Q: What chemical problem does this site pose?

A: The target is a putative pre-16S rRNA nuclease from the Parcubacteria group, or possibly one domain of it. Its helices expose a greasy patch beside glutamines and aspartates, with lysines on nearby loops. A binder has to cover nonpolar surface while accommodating charges of both signs. Everything said here about structures and binding comes from computation, not measurement.

Q: These are the starting sequences.

Target: MRILAIDFGEKHIGCAIADSNGHVATKLPTLEVVSMHDAVSRVGIVVKSEHIDLVVLGLPLSFQFEQTPMCEIVRTFANALAAATGVRIAFVNEILSSDLSKQFMHAQKDHSVSAQILLQDYLDKTDERIT

Binder: MKEEKLRRVEELLERAYEKIERGRPDPREMLEIIELLIELEEDPELRRVAKLIREKYREAISRPRLSKAEARRFLMFAINMHQSIKERAEQ

In silico complex, binder last:
Amino acid sequence: MRILAIDFGEKHIGCAIADSNGHVATKLPTLEVVSMHDAVSRVGIVVKSEHIDLVVLGLPLSFQFEQTPMCEIVRTFANALAAATGVRIAFVNEILSSDLSKQFMHAQKDHSVSAQILLQDYLDKTDERIT
Amino acid sequence: MKEEKLRRVEELLERAYEKIERGRPDPREMLEIIELLIELEEDPELRRVAKLIREKYREAISRPRLSKAEARRFLMFAINMHQSIKERAEQ
């Protein structure tokens, strides 16, 4: 199963992919986008070219645990992507990264590193449930 | 010299991945990878985090068992650092 994680932003789309075995996340180039339509189109190309079975999207609830305009934008992106590609979408809460992961992410200043950490957290939890 | 170390890290990462997935992580190999990445990293903040990763790895291997998930997490950090250093070197 091939999984793509997305750290959605209005101008920058952070991307990470699970390897062929689905156990370790690696980052992909950050996409520079100009609109919601552009974001859906360009991520849709990645979904098709990388044969993605599942897209994992972070929900940015971190600041106040309140639904923000960004959460609604992420859901709009997810719905449009699913409509365009048929890909399955899973949402994950961005709040619960470990202290080490948070320090690593902040030091890198790279949206695709954020997506990579999000994906690794997802993979680790999914593997624990199966075993 | 920098290129040689980057190639060494790439070789070690491939071997580390295989060992981890076979359930036989090699702590000496992973520590070598991390030490090389610390030597290669020129950004002071990123080097500080690489040293923190080293300390957390030493703590993790001091326990009787390092889980596959833990080993994979440290491998992920190392892969990311290697990729980022290579990208900056190519600019």
């Amino acid at each position: 199963m091939r999984i793509l994680a997305i750290d959605f932003g209005e101008k920058h789309i952070g991307c990470a992919i699970a390897d062929s075995n689905g156990h370790v996340a690696t980052k992909l180039p950050t996409l520079e986008v100009v609109s919601m339509h552009d974001a859906v189109s360009r991520v849709g190309i990645v979904v098709k070219s990388e044969h993605i079975d599942l897209v994992v999207l972070g929900l940015p609830l971190s600041f106040q645990f309140e639904q923000t305009p960004m959460c609604e934008i992420v859901r709009t992106f997810a719905n449009a992507l699913a409509a365009a590609t048929g890909v399955r979408i899973a949402f994950v809460n961005e709040i619960l990264s470990s202290d080490l992961s948070k320090q690593f992410m902040h030091a890198q200043k790279d949206h695709s590193v954020s997506a990579q950490i999000l994906l690794q957290d997802y993979l680790d939890k999914t593997d624990e449930r199966i075993t | 010299m920098k290129e040689e170390k980057l190639r060494r890290v790439e070789e070690l990462l491939e071997r580390a991945y295989e060992k981890i997935e076979r359930g036989r992580p090699d702590p000496r190999e992973m520590l070598e990878i991390i030490e090389l990445l610390i030597e290669l990293e020129e950004d002071p903040e990123l080097r500080r985090v690489a040293k923190l990763i080293r300390e957390k790895y030493r703590e993790a291997i001091s326990r009787p068992r390092l889980s596959k998930a833990e080993a994979r997490r440290f491998l992920m950090f190392a892969i990311n650092m290697h990729q980022s250093i290579k990208e900056r070197a190519e600019q």

How do they meet?

A: The minibinder lays helices 3 and 4 across the site, with helix 1 at the edge. Each mutant is compared with the template, the best design so far, which begins as this sequence.

Q: What happens with L46M+R73E+F77N?

A: This mutant is predicted to bind far worse, and has no reliable pose. In the template, L46 touches the target's A107 and Q108, R73 forms salt bridges with its D121 and D124, and F77 covers its L100 and F104. Putting an acid beside acids and removing an aromatic ring from a greasy patch could both hurt, though the mutations cannot be judged separately here.

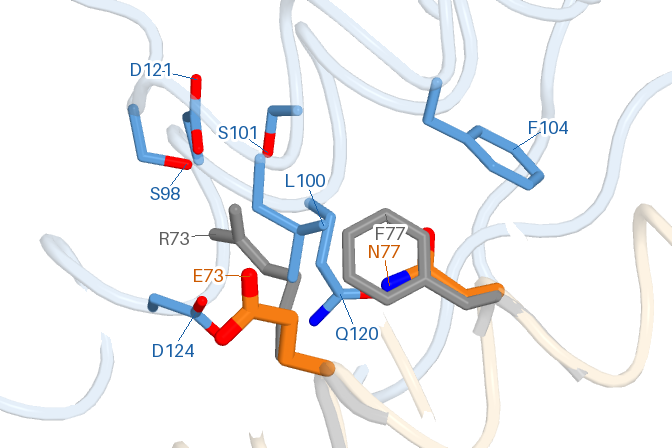
R73E and F77N overlaid on the template's pose near target L100, F104, D121 and D124, with old side chains gray, new ones orange and target residues blue. The close-ups each come from a single predicted structure, whose polar contacts are dashed; only those that persist from model to model count as bonds in the text.

Q: What about Q83Y?

A: It is predicted to be very harmful. The binder's Q83 lies against the target's K27, and with tyrosine there, no convincing complex emerges. A rigid ring may suit this loop less well than a slender, flexible amide.

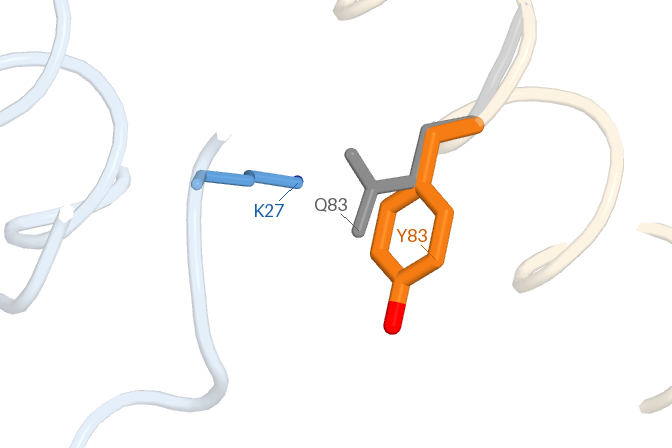
Q83Y overlaid on the template's pose beside target K27.

Q: And I53L+M76L?

A: The pair makes a much poorer predicted binder, with no dependable placement. The template's I53 rests on target L100 and F104, while its M76 lies along target Q116, I117 and Q120. Both positions stay hydrophobic, so shape probably matters at one or both: leucine branches farther out than isoleucine and is less pliable than methionine.

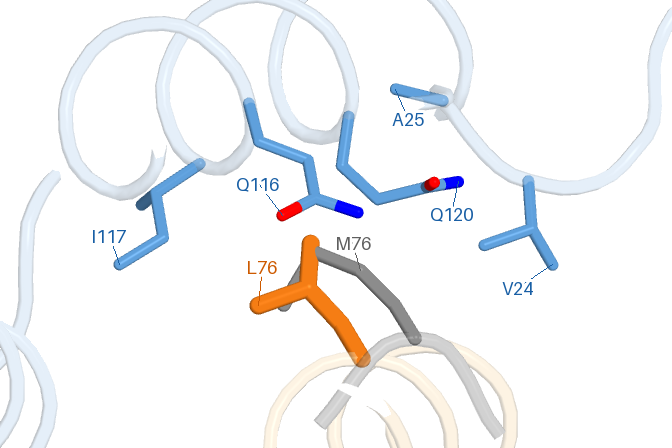
M76L with target V24, Q116, I117 and Q120.

Q: How does F74Y+S84T fare?

A: It is predicted to bind far better and becomes the template. The binder's F74 only grazes target L100, whereas Y74 settles against it. T84 keeps serine's hydrogen bond to target K27 but gives up the one to Q108. Fuller coverage of L100 could explain the gain, as could threonine's extra methyl, but neither mutation is tested alone.

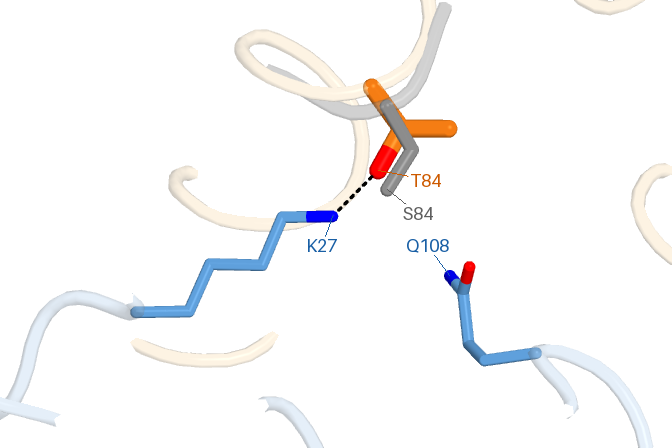
S84T with target K27 and Q108.

Q: What does K56Q+Q83L do?

A: Predicted binding is far worse, and the pose becomes uncertain. In the template, K56 leans on target L100, presumably through its hydrocarbon stem, and Q83 hydrogen bonds to the backbone of target K27. Leucine's side chain cannot make that bond. This fits the tyrosine result in suggesting that position 83 needs its amide, though K56Q may contribute.

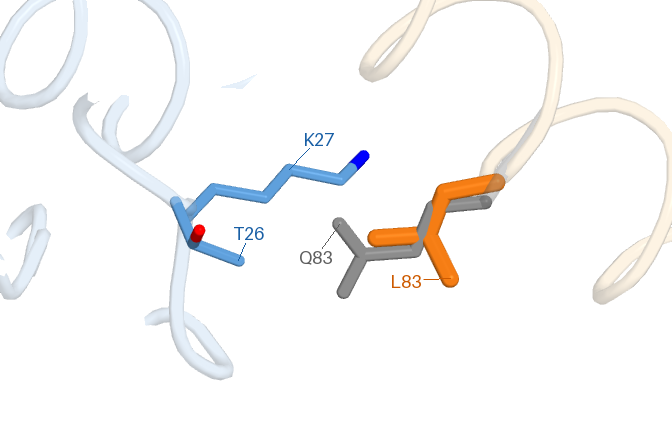
Q83L beside target T26 and K27.

Q: What about I53K+L75Y?

A: This is a far poorer predicted binder, without a trustworthy pose. I53K brings a charge to where isoleucine covers target L100 and F104, which is likely costly. L75Y enlarges a residue that only brushes target V24, and its share of the loss is unknown.

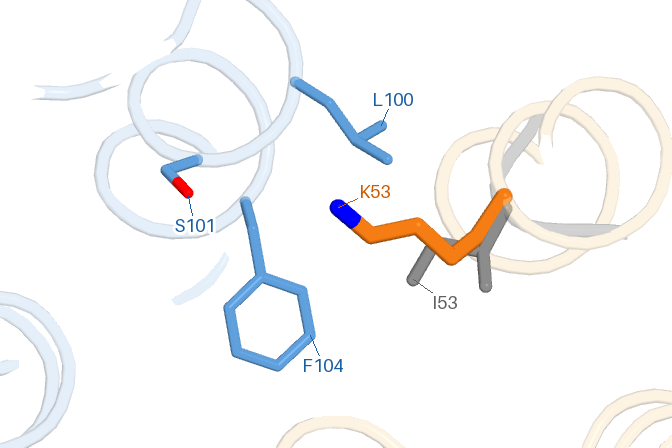
I53K overlaid on the template's pose near target L100, S101 and F104.

Q: How does R73K compare?

A: The mutant is predicted to bind much worse. The binder's R73 hydrogen bonds to target S101, lies against Q120 and pairs with both D121 and D124. Lysine retains only the salt bridge to D121. Positive charge alone therefore seems insufficient: arginine's broad guanidinium group can reach several partners at once, which lysine's compact tip does less readily.

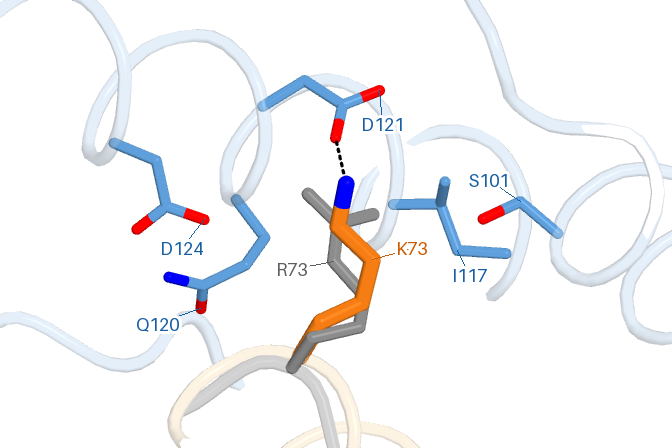
R73K with target S101, Q120, D121 and D124.

Q: And L46V?

A: It is predicted to be helpful and joins F74Y and S84T in the template. Valine touches target A107 and Q108, just as leucine does. The shorter side chain may fit more comfortably, but the contacts themselves do not explain the improvement.

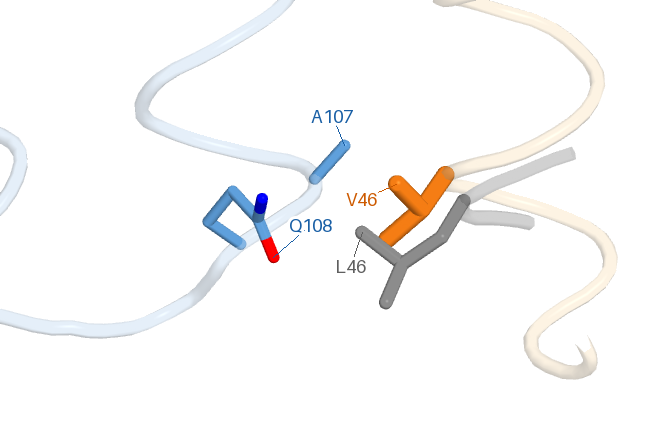
L46V beside target A107 and Q108.

Q: What comes of K56L+L75F?

A: Together they are predicted to be very harmful, leaving no well-defined complex. Leucine might seem a natural replacement for the binder's K56 against target L100, but it lacks lysine's reach and water-friendly tip. F75 adds a ring where leucine just skims target V24. The earlier mutants at these positions are also combinations, so either could be responsible.

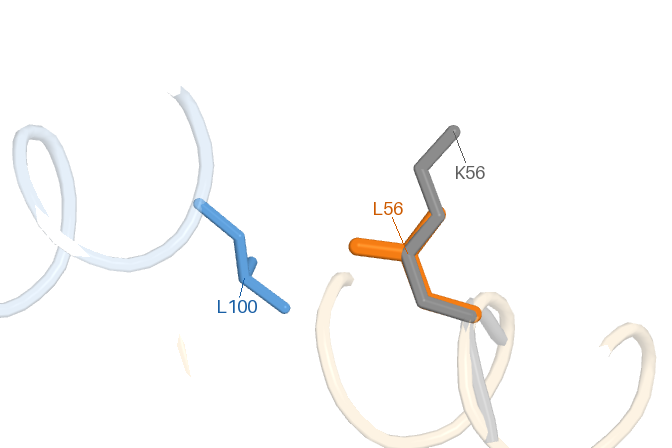
K56L overlaid on the template's pose beside target L100.

Q: What about E45D+F77W+E87M?

A: This mutant is predicted to bind far worse and cannot be placed reliably. The template's E45 touches target A107 and pairs with K109, and its E87 pairs with target K27. Aspartate shortens the first acid, while methionine removes the second. Tryptophan may also be too large for the space F77 fills against target L100, S101 and F104.

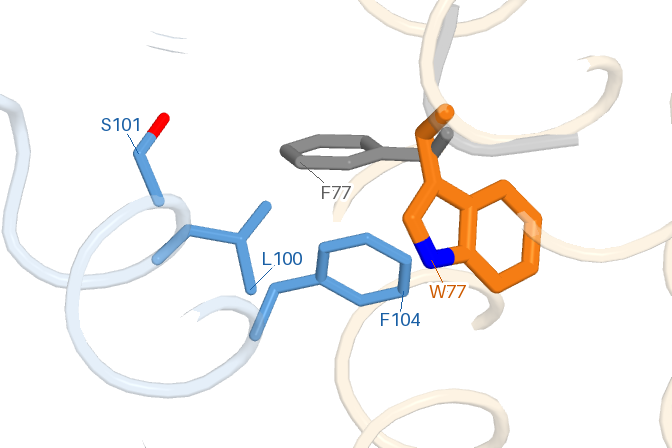
F77W overlaid on the template's pose near target L100, S101 and F104.

Q: How does E21P+M81H+R88H do?

A: It is a much poorer predicted binder. P21 still touches target H23 but loses glutamate's hydrogen bond to it. Where M81 rests on target F104, H81 only grazes F104 and Q108, and H88 loses arginine's faint contact with Q108. Elsewhere, the binder's R72 gains a salt bridge to D124 and its M76 reaches V24, while its V46 leaves Q108. Thinner coverage of F104 is one plausible cause of the decline.

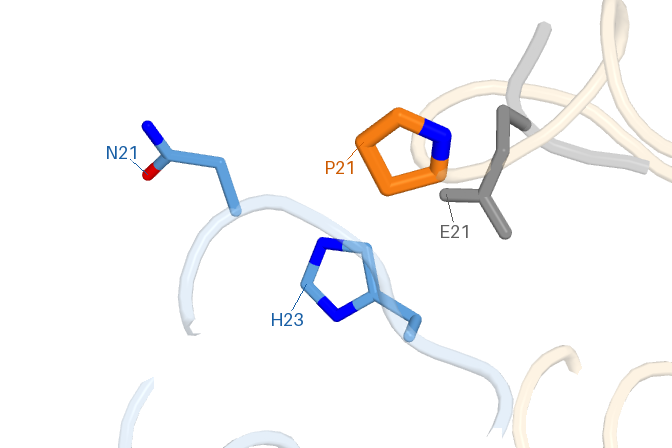
E21P with target N21 and H23.

Q: And V49I+R73Y+M81I?

A: Predicted binding is far worse. I49 keeps valine's contacts with target Q103, F104 and A107, and I81 still meets F104, but the binder's V46 loses A107 and Q108. Y73 hydrogen bonds to target S101 and D121 and lies against Q120, yet a neutral ring forms no salt bridges. That loss is a likely contributor, although the isoleucines may also disturb the fit.

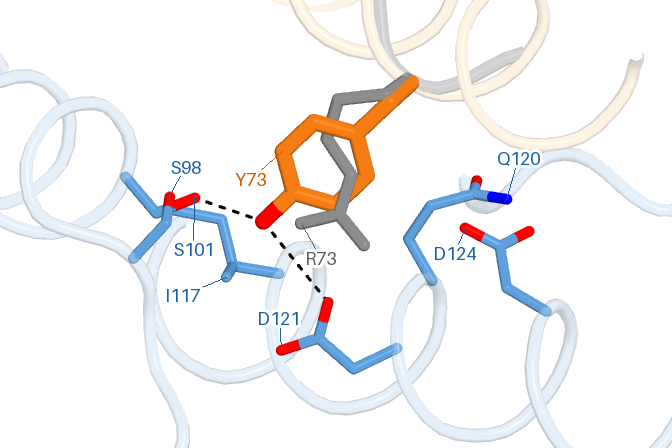
R73Y with target S101, Q120, D121 and D124.

Q: What does N80D+T84A+E87A do?

A: The combination is predicted to be very harmful, and no stable placement emerges. The template's N80 touches target F104 and V113 and hydrogen bonds to Q108 and Q116. Aspartate puts a charge there and removes a hydrogen bond donor. The alanines strip away T84's hydrogen bond and E87's salt bridge to target K27. Any of these could matter.

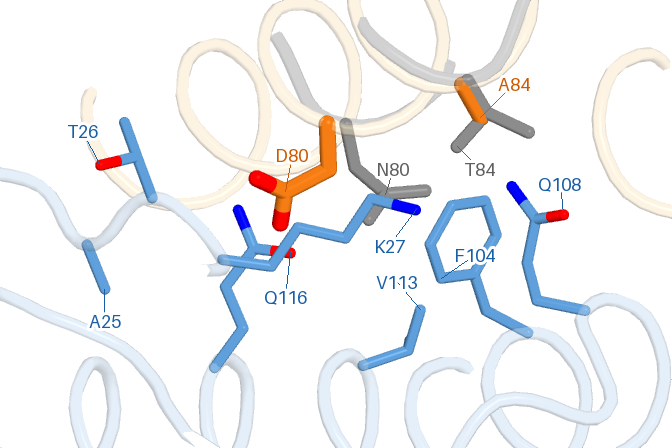
N80D and T84A overlaid on the template's pose near target K27, F104, Q108 and Q116.

Q: What about R73E by itself?

A: It is predicted to bind far worse, with no credible pose. Glutamate replaces arginine's attraction to target D121 and D124 with probable repulsion. Along with the lysine and tyrosine mutants, this suggests that position 73 needs both arginine's charge and its shape.

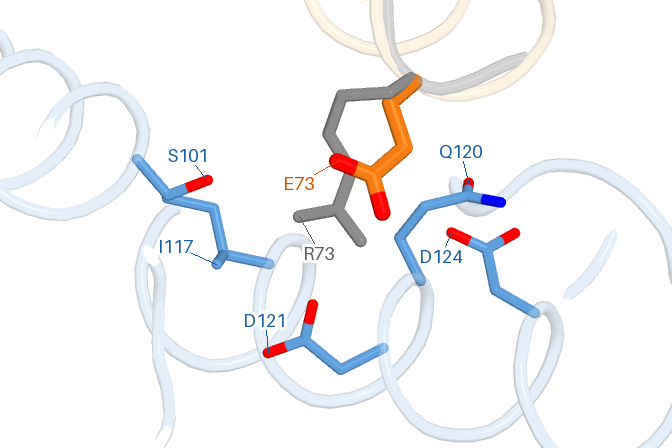
R73E overlaid on the template's pose near target S101, D121 and D124.

Q: And Y17P?

A: It is predicted to be harmless, with binding about the same, so the template is unchanged. The binder's Y17 hydrogen bonds to target D19 and N21 and touches V24. Proline makes no lasting contact, while the binder's M76 picks up V24. Tyrosine's contacts at this edge appear dispensable, despite how useful they look.

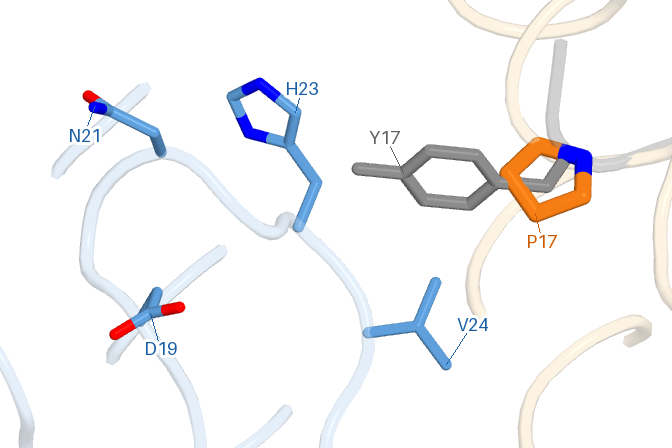
Y17P with target D19, N21, H23 and V24.

Q: How does Y17P+I79K+N80S fare?

A: This mutant is a better predicted binder and becomes the template. P17 again makes no lasting contact. The binder's I79 only brushes target V24 and T26, whereas K79 hydrogen bonds to T26. S80 keeps the contact with target F104 and the bond to Q116, but lets go of V113 and Q108. The binder's E87 also loses its salt bridge to K27. Since Y17P alone changes little, the gain probably involves K79, S80 or both.

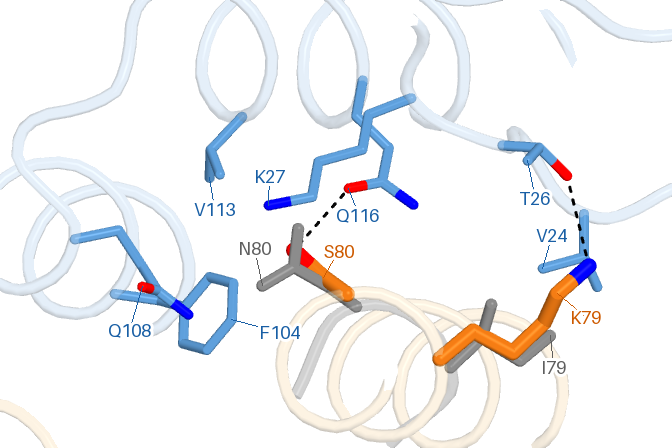
N80S and I79K with target T26, F104, Q108 and Q116.

Q: Which design is best overall?

A: That one, which carries Y17P+L46V+F74Y+I79K+N80S+S84T. It has a confidently modelled interface and is predicted to bind far better than the starting design.

Its sequence is: MKEEKLRRVEELLERAPEKIERGRPDPREMLEIIELLIELEEDPEVRRVAKLIREKYREAISRPRLSKAEARRYLMFAKSMHQTIKERAEQ

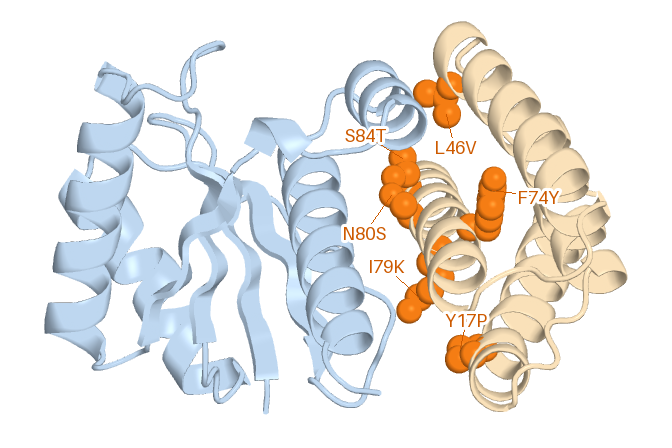
The whole final complex, with the target pale blue, the binder pale orange and side chains that differ from the start as orange spheres.

Q: What does this target want from a binder?

A: The predictions most clearly favor arginine at binder position 73, spanning target S101, Q120, D121 and D124, and glutamine at 83, against the K27 loop. They favor hydrophobic cover over target L100 and F104, supplied by the binder's V49, L52, I53, F77 and M81, with M76 along target I117. The evidence for those particular side chains is weaker: they are changed only in combinations or, for L52, not at all.

At the margins, the predictions favor valine over leucine at binder position 46. They also favor K79, S80 and T84 as hydrogen bond partners for target T26, Q116 and K27, though these arrive in groups. Y74 accompanies T84, but is not among the final design's clear contacts. The binder's Y17 and the salt bridge from its E87 appear expendable.

The predictions argue against lysine or glutamate at binder position 73 and tyrosine at 83. More tentatively, they discourage polar residues at 53, 77 and 81, rings at 75 and replacing K56. Even swaps that look conservative deserve caution here.